# Fitting an antibody to a charged face of an L7Ae-family protein

A surface rich in glutamate and arginine is awkward to bind, because charged groups that give up water need new polar partners, and exposed hydrocarbon is scarce. Such is this site on a ribosomal L7Ae/L30e/S12e/Gadd45 family protein from a Candidatus Woesearchaeota archaeon. All structures and effects described here are computed, with no experimental confirmation.

Target sequence: MSETTDIRKTIRDKKVYYGADITLKMIKTGSAHEVFVASNCPERIKRDLRRNCQIANTKLNELEENNEELGNICKKPFSVSVLCY

Starting antibody Fv: VH: QVQLVQSGAEVKKPGASVKVSCKASGYNFTRSGIHWVRQAPGQGLEWIGKILLFFLTIHFNQKFEDRATLTVDRSTSTVYMELSSLRSEDTAVYYCAKAHQGILEYWGQGTTVTVSS VL: DIQMTQSPSSLSASVGDRVTITCRTSGNIDNGLAWYQQKPGKAPKLLIYNTNNLADAVPSRFSGSGSGTDYTLTISSLQPEDFATYYCQHNSGSSLTFGGGTKVEIK

Modelled complex:
Amino acid sequence: MSETTDIRKTIRDKKVYYGADITLKMIKTGSAHEVFVASNCPERIKRDLRRNCQIANTKLNELEENNEELGNICKKPFSVSVLCY
Amino acid sequence: QVQLVQSGAEVKKPGASVKVSCKASGYNFTRSGIHWVRQAPGQGLEWIGKILLFFLTIHFNQKFEDRATLTVDRSTSTVYMELSSLRSEDTAVYYCAKAHQGILEYWGQGTTVTVSS
Amino acid sequence: DIQMTQSPSSLSASVGDRVTITCRTSGNIDNGLAWYQQKPGKAPKLLIYNTNNLADAVPSRFSGSGSGTDYTLTISSLQPEDFATYYCQHNSGSSLTFGGGTKVEIK
């Protein structure tokens, strides 16, 4: 029924990596299962993520949540623009 | 084709509540956000709040936090905005709008709510 | 919260005129300043996003510019269909704020 990923459960159960650089590296090496990007992430970075996720056939979720909202969802004391697991 | 269809006009008395629906079609509802904006007669646009559907993130303009509620029925791709304790000042056209990257790309047709004794 | 002051509140212009509308913010804003057009009895329509990007199907006579606290919408050669009210909008954290509007009327 729901098509959404329960990121809260994933954060609890799996190692999550934060940041555009590590995420792009993990996409390129085939290590990223699913990628999330905040709405206010710079467009240049979003374009890189789209291209690399398409090549690697990696699921990309372009969120409407901004980096502060995503940080709160991940329960981090910092803003989160990009994450993967 | 992206389309937002809102429920029909409402006439309410002060102190009542109103619930306006916004049915979305033509895009991935789950990855989107719906914002609510109102416009009193002869006035500008006033943001009420948003519901971001992927994680069910809800935020309100502070002015409305105590009286507004946003809910969703995922099975019908419909968002509801409820405003309680209505006053004559709440007379307005209420719009839902689909957000993309925090920008309101597509708007519903508007729902006129009239609050009068 | 960031306050937005739109000026002028109204203006009169003729077809073919160059029109400039200003949105001034009380502090530096994030990306996401947008401009909307609204005709009477209609919902607003997105014109410009992220300061200077035209939305789909928006004529090239519309342009946006600005940085910091000063932003403008320019119509290079006003057409009959451009008589409308224009609003700027930005996101501040999780909130969204509109300017007060600028009504463009026939002279």

Numbering is sequential along each chain. Binder residues are marked VH or VL, and unmarked residues belong to the target.

## 1. VL Asn50Arg

VL Asn50Arg is predicted to make the antibody bind about as well as before. Neither side chain makes steady contact with the target from this CDR-L2 position, and the starting sequence remains the working design.

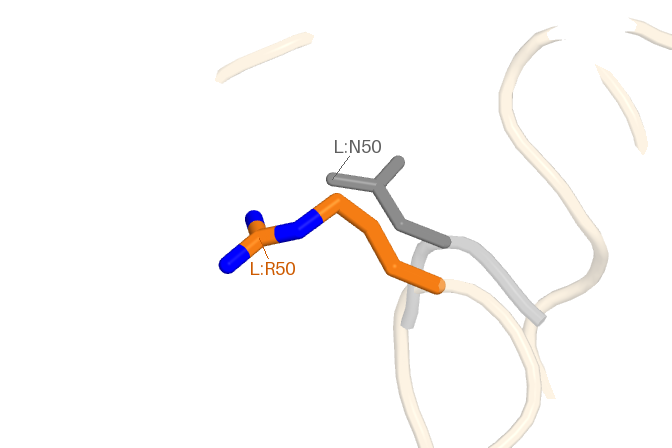
VL Asn50Arg, with the old side chain gray and the new one orange; target residues, blue in close-ups, are too distant to appear here. Dashes in these pictures mark polar contacts in a single prediction; only those that persist from model to model count as bonds in the text.

## 2. VH Thr30Ser, Ser32Gly and Thr57Pro

Following these replacements, predicted binding is greatly reduced, and no reliable complex emerges. The two CDR-H1 positions had little or no contact, whereas VH Thr57 in CDR-H2 hydrogen-bonded to Glu65 and lay against Glu69. Proline lacks that hydroxyl and constrains the backbone, making it a plausible but unproven cause.

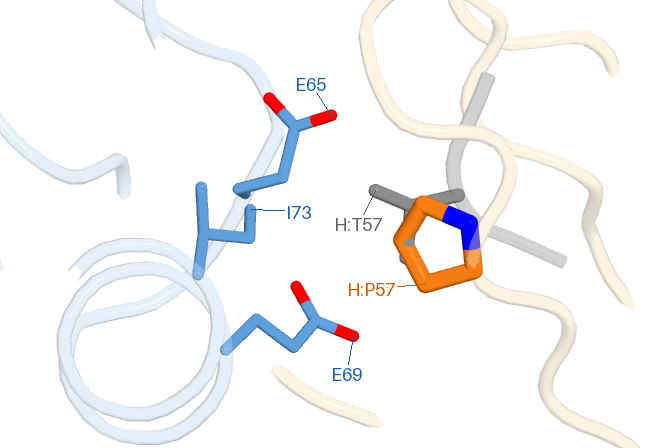
VH Thr57Pro beside Glu65, Glu69 and Ile73.

## 3. VH Phe55Tyr

For predicted binding, VH Phe55Tyr is beneficial. The CDR-H2 phenylalanine rested on Ile7, Phe36, Leu63, Glu65 and Ile73. Tyrosine keeps Ile7, Glu65 and Ile73, trades the others for Asp6 and Arg8, and hydrogen-bonds to the backbone of Thr5 and Ile7.

The pose shifts, bringing VH Arg31 to Thr4 and VH His100 to Glu64. The hydroxyl probably gives the ring a polar anchor at the edge of a hydrophobic patch. This variant becomes the working design.

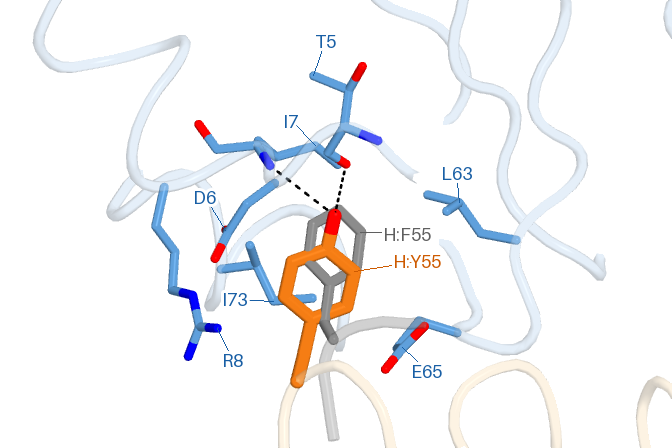
VH Phe55Tyr among Thr5, Asp6, Ile7, Arg8, Leu63, Glu65 and Ile73.

## 4. VH Gly33Ala

VH Gly33Ala makes for a much worse binder in the prediction and is dropped. Glycine had no steady contact, but alanine presses on Glu64, while hydrogen bonds from VH Tyr55 to Thr5 and VH Thr57 to Glu65 disappear. The added methyl may crowd the interface in this setting.

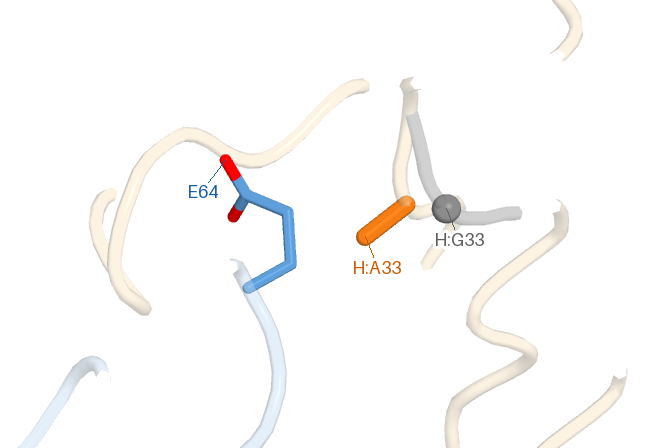
VH Gly33Ala next to Glu64.

## 5. VH His100Arg

If VH His100Arg is introduced, binding is expected to stay about the same, so histidine remains. Its CDR-H3 hydrogen bond to Glu64 gives way to a glancing contact, and VL Asn50 gains a bond to Glu43. The two bonds lost in variant 4 vanish here too, so their loss alone cannot explain that result.

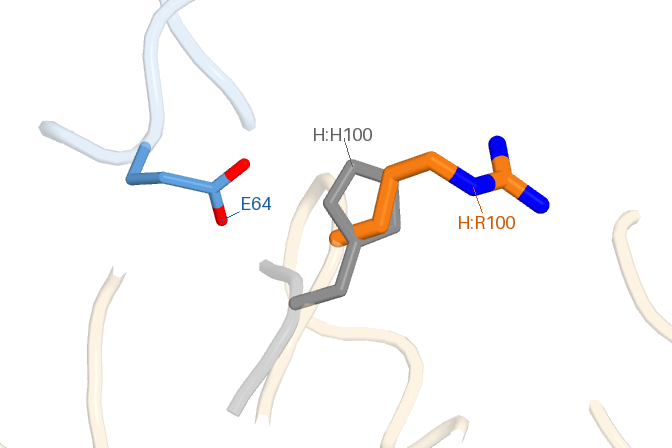
VH His100Arg next to Glu64.

## 6. VH Asn28Asp, Tyr55Asp and Thr57Ile

With these replacements in place, predicted binding falls steeply. VH position 28 stays clear of the target. VH Asp55 forms a salt bridge with Arg8, but gives up the ring's packing and puts negative charge near Glu65. VH Ile57 keeps only the contact with Glu69. The ion pair seems poor compensation, and the working design stands.

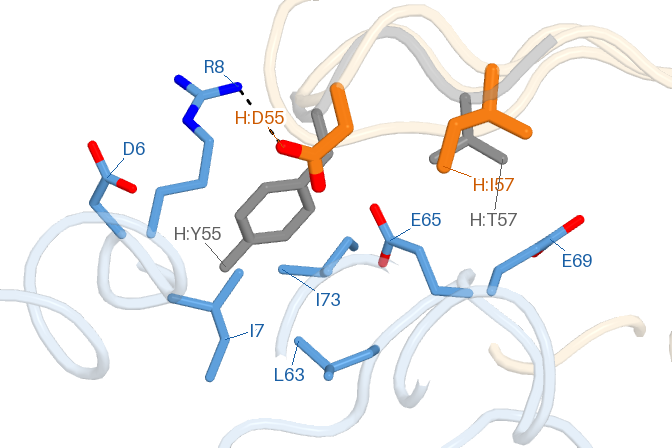
VH Tyr55Asp and Thr57Ile near Ile7, Arg8, Glu65, Glu69 and Ile73.

## 7. VH Leu52Ala with VL Asn50Arg and Ser92Gly

These replacements are predicted to make the antibody bind better. The smaller VH Ala52 keeps Glu64 and releases Glu65. VL Arg50 now forms a salt bridge with Glu43, despite approaching the target's own Arg50, and VL Gly92 brushes Asn40, where serine had no steady contact.

VH Lys50 and VH Gln101 gain bonds to the backbone of Glu64 and Val37, respectively, and VH His100 switches to Glu62. Trimming the leucine may let the heavy chain settle closer, though no replacement can be credited separately. All three enter the working design.

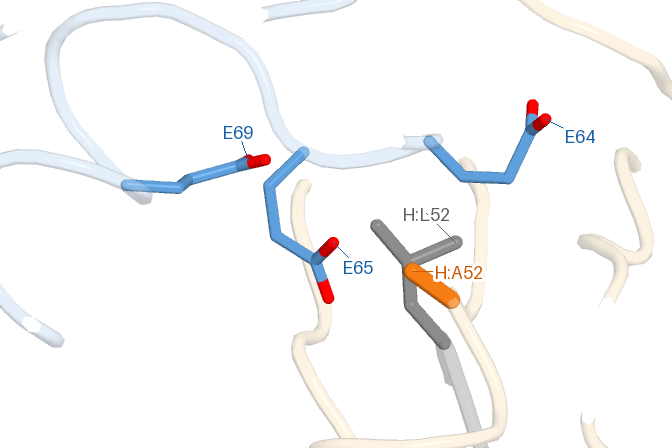
VH Leu52Ala beside Glu64, Glu65 and Glu69.

## 8. VH Gly33Ala and His100Arg with VL Asp30Ser

Following these replacements, computed binding is essentially unaltered, and none is kept. VH Ala33 again meets Glu64, and VH Arg100 loses the histidine's bond to Glu62. In CDR-L1, VL Ser30 exchanges packing on Glu43 for a backbone hydrogen bond to it and contact with Pro42. The alanine's earlier cost evidently depends on context, perhaps on the room left by VH Ala52.

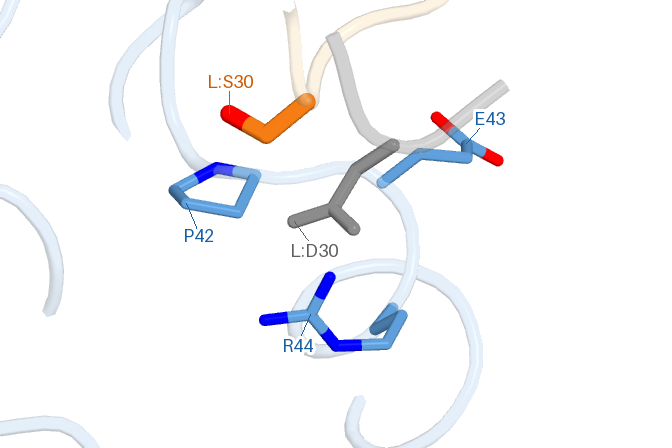
VL Asp30Ser near Pro42, Glu43 and Arg44.

## 9. VL Asp30Glu

As far as predicted binding goes, VL Asp30Glu is neutral. The longer side chain leaves Glu43, lies against Pro42 and forms a salt bridge with Arg44. An exposed ion pair may barely repay the cost of shedding water. Aspartate stays.

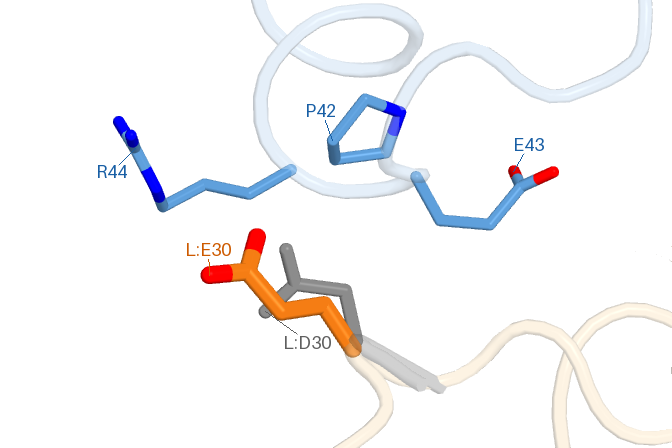
VL Asp30Glu near Pro42, Glu43 and Arg44.

## 10. VH Gly33Glu, His59Asn and His100Tyr

This combination makes for a far worse predicted binder, with no dependable placement on the target. VH Gly33 lay just beside Glu64, so glutamate there would plausibly bring both crowding and repulsion. The variant also removes VH His100, which bonded to Glu62, and VH His59, which grazed Asn66 and Glu69, so the cause is uncertain.

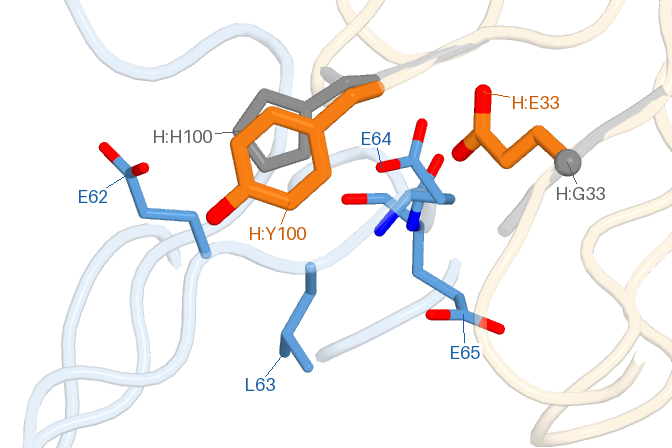
VH His100Tyr and Gly33Glu laid onto the earlier design's pose, beside Glu62, Leu63, Glu64 and Glu65.

## 11. VH Tyr55Phe and Gln101Asn with VL Arg50Asn

If these replacements are introduced, binding is expected to weaken. VH Phe55 packs extensively but loses the tyrosine's bond to the Ile7 backbone. The shorter VH Asn101 keeps Lys46 and bonds to Glu62, yet no longer reaches the backbone of Val37 and Leu63. VL Asn50 reduces the Glu43 salt bridge to a hydrogen bond. The lost backbone bonds may matter most, and the working design is retained.

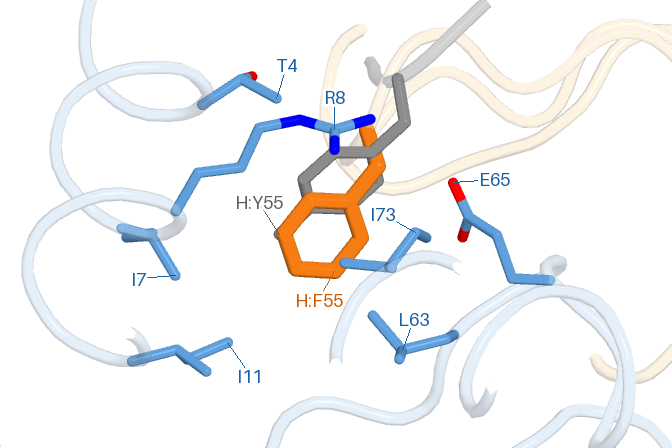
VH Tyr55Phe among Thr4, Ile7, Arg8, Ile11, Leu63, Glu65 and Ile73.

## 12. VH Asn28Thr

With VH Asn28Thr in place, predicted binding stays level. Neither residue engages the target from this part of CDR-H1, and asparagine is kept.

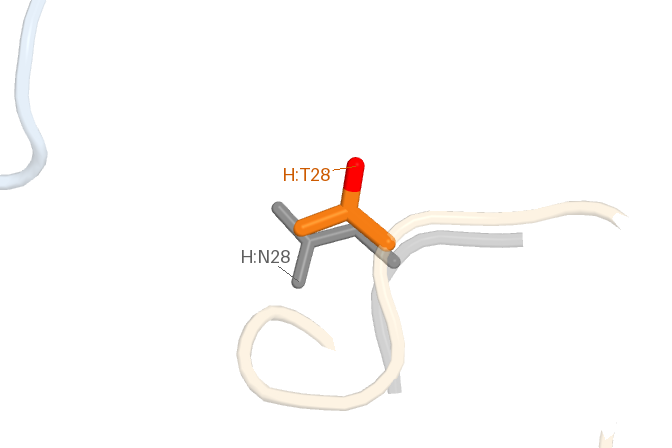
VH Asn28Thr, with no target residue close enough to draw.

## 13. VH Leu53Ile with VL Asn31Gly and Asn91His

Together these are predicted to make the antibody bind better. VH position 53 has no steady contact before or after. VL Gly31 still grazes Glu43 but leaves Arg47, and VL His91 grazes Ser39 and Glu43 in place of Ser39 and Asn40.

Such light contacts hardly explain the gain. It may be indirect, since VL Asp30 acquires a hydrogen bond to Arg47 and VL Ser94 one to Asn40. All three replacements join the working design.

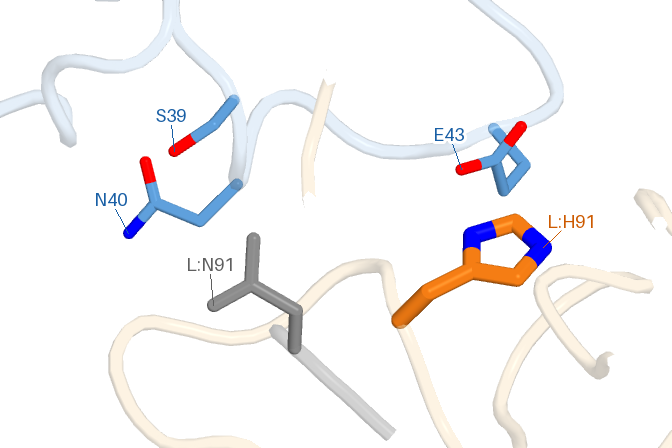
VL Asn91His near Ser39, Asn40 and Glu43.

## 14. VH Ser32Gly and Gly33Ala with VL Asp30Phe

Following these replacements, modelled binding is reduced, and they are set aside. VL Asp30 had a salt bridge with Arg47 and a bond to the Arg44 backbone, whereas phenylalanine merely rests on Pro42. VH Gly32 grazes Glu64 as serine did, VH Ala33 presses on it, and VH His100 loses Glu62. Either chain could be responsible.

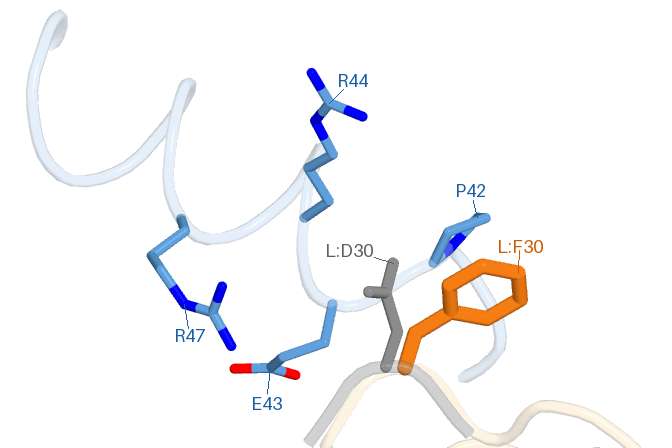
VL Asp30Phe near Pro42, Glu43, Arg44 and Arg47.

## 15. VH Ala99Gln with VL Arg50Asn and Ser94Gly

For predicted binding, this set is strongly detrimental. VL Gly94 in CDR-L3 loses the serine's bonds to Asn40 and Asn66, and VL Asn50 loses contact with the target's Arg50. VH Gln99 bonds to Glu64, which alanine only brushed, but VH His100 loses Glu62 and VH Gln101 loses Val37. The added bulk may unseat CDR-H3. Nothing is carried forward.

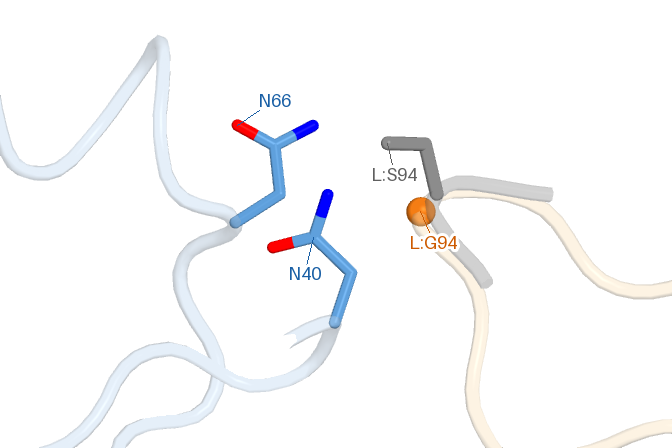
VL Ser94Gly beside Asn40 and Asn66.

## 16. VH Arg31Tyr and Tyr55Lys with VL Arg50Ser

These make for a much worse binder in the model and are discarded. VH Tyr31 touches Thr4 without the arginine's hydrogen bond, while VL Ser50 gains bonds to Glu43 and Arg47. VH Lys55 pairs with Asp6 but lies near Arg8 and abandons Ile7. As with aspartate, charge seems a poor substitute for the ring.

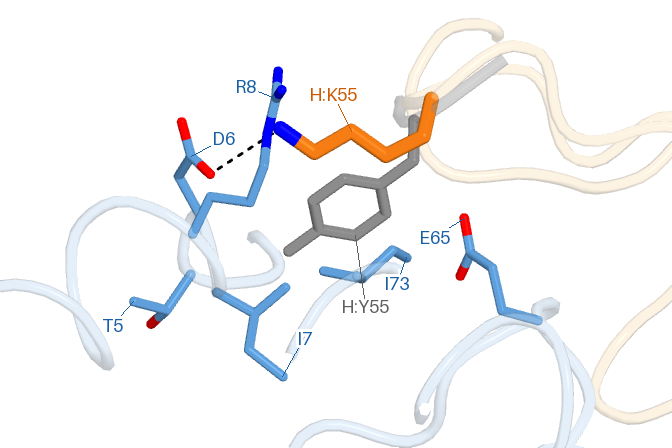
VH Tyr55Lys among Thr5, Asp6, Ile7, Arg8, Glu65 and Ile73.

## 17. VH Arg31Lys, Phe54Asp and Tyr55Val

If these are introduced, binding is predicted to weaken, so the working design stands. VH Lys31 bonds to the Thr4 backbone, preserving a link there. VH Asp54 trades packing on Thr4 and Asp6 for a salt bridge with Arg8, close to the like-charged Asp6. VH Val55 keeps Arg8, Glu65 and Ile73 but loses Ile7. Removing both rings probably leaves this patch poorly covered.

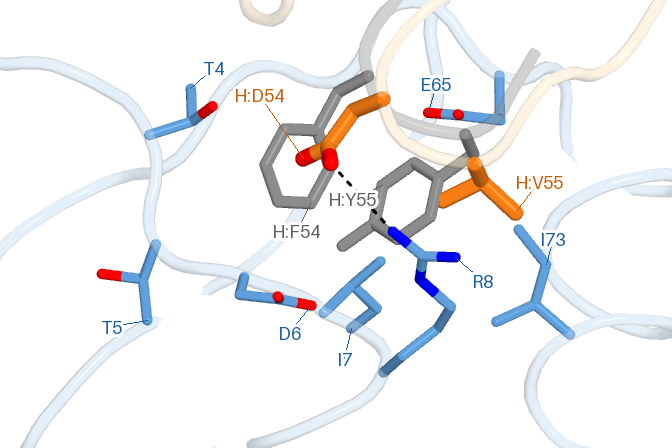
VH Tyr55Val and Phe54Asp near Thr4, Asp6, Ile7, Arg8, Glu65 and Ile73.

## 18. VH Lys50Asn and Gln101Leu with VL Arg50Gln

With these in place, predicted binding falls sharply and no credible pose remains. VH Lys50 paired with Glu69 and bonded to the Glu64 backbone, while VH Gln101 bonded to Val37, Leu63 and Lys46. Asparagine is short and neutral, and leucine has no polar tip, so two anchors probably go at once. VL Arg50 had only leaned on the target's Arg50.

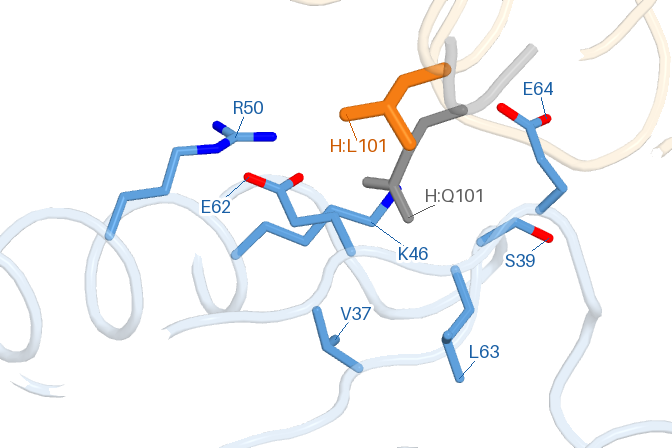
VH Gln101Leu among Val37, Ser39, Lys46, Arg50, Glu62, Leu63 and Glu64.

## What the target asks of a binder

Variant 13 is the best design, with a confidently modelled interface and far better predicted binding than the start. It carries VH Leu52Ala, Leu53Ile and Phe55Tyr, and VL Asn31Gly, Asn50Arg, Asn91His and Ser92Gly.

Final sequence: VH: QVQLVQSGAEVKKPGASVKVSCKASGYNFTRSGIHWVRQAPGQGLEWIGKIAIFYLTIHFNQKFEDRATLTVDRSTSTVYMELSSLRSEDTAVYYCAKAHQGILEYWGQGTTVTVSS VL: DIQMTQSPSSLSASVGDRVTITCRTSGNIDGGLAWYQQKPGKAPKLLIYRTNNLADAVPSRFSGSGSGTDYTLTISSLQPEDFATYYCQHHGGSSLTFGGGTKVEIK

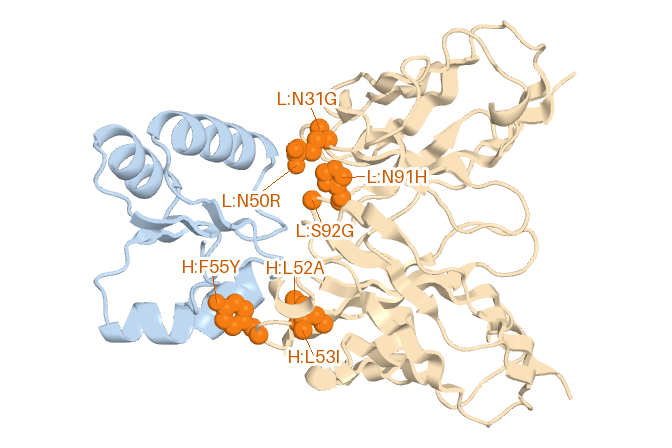
The final complex, with the target pale blue, the binder pale orange and side chains that differ from the start as orange spheres.

The predictions most clearly favor tyrosine at VH 55, covering Ile7 and Ile73 while bonding to backbone. The other preferences are inferred from combined replacements. They include a neighboring ring at VH 54, lysine at VH 50 for Glu69, threonine at VH 57 for Glu65, and glutamine at VH 101 to reach the backbone of Val37 and Leu63. In the light chain, they point to serine at VL 94 for Asn40 and Asn66, and a polar residue at VL 30 beside Arg44 and Arg47.

Around Glu64, the predictions favor small residues at VH 33, 52 and 99, with glycine safest at VH 33. Avoid adding bulk or negative charge there, and avoid trading aromatic packing or backbone hydrogen bonds for a salt bridge on this mixed-charge surface.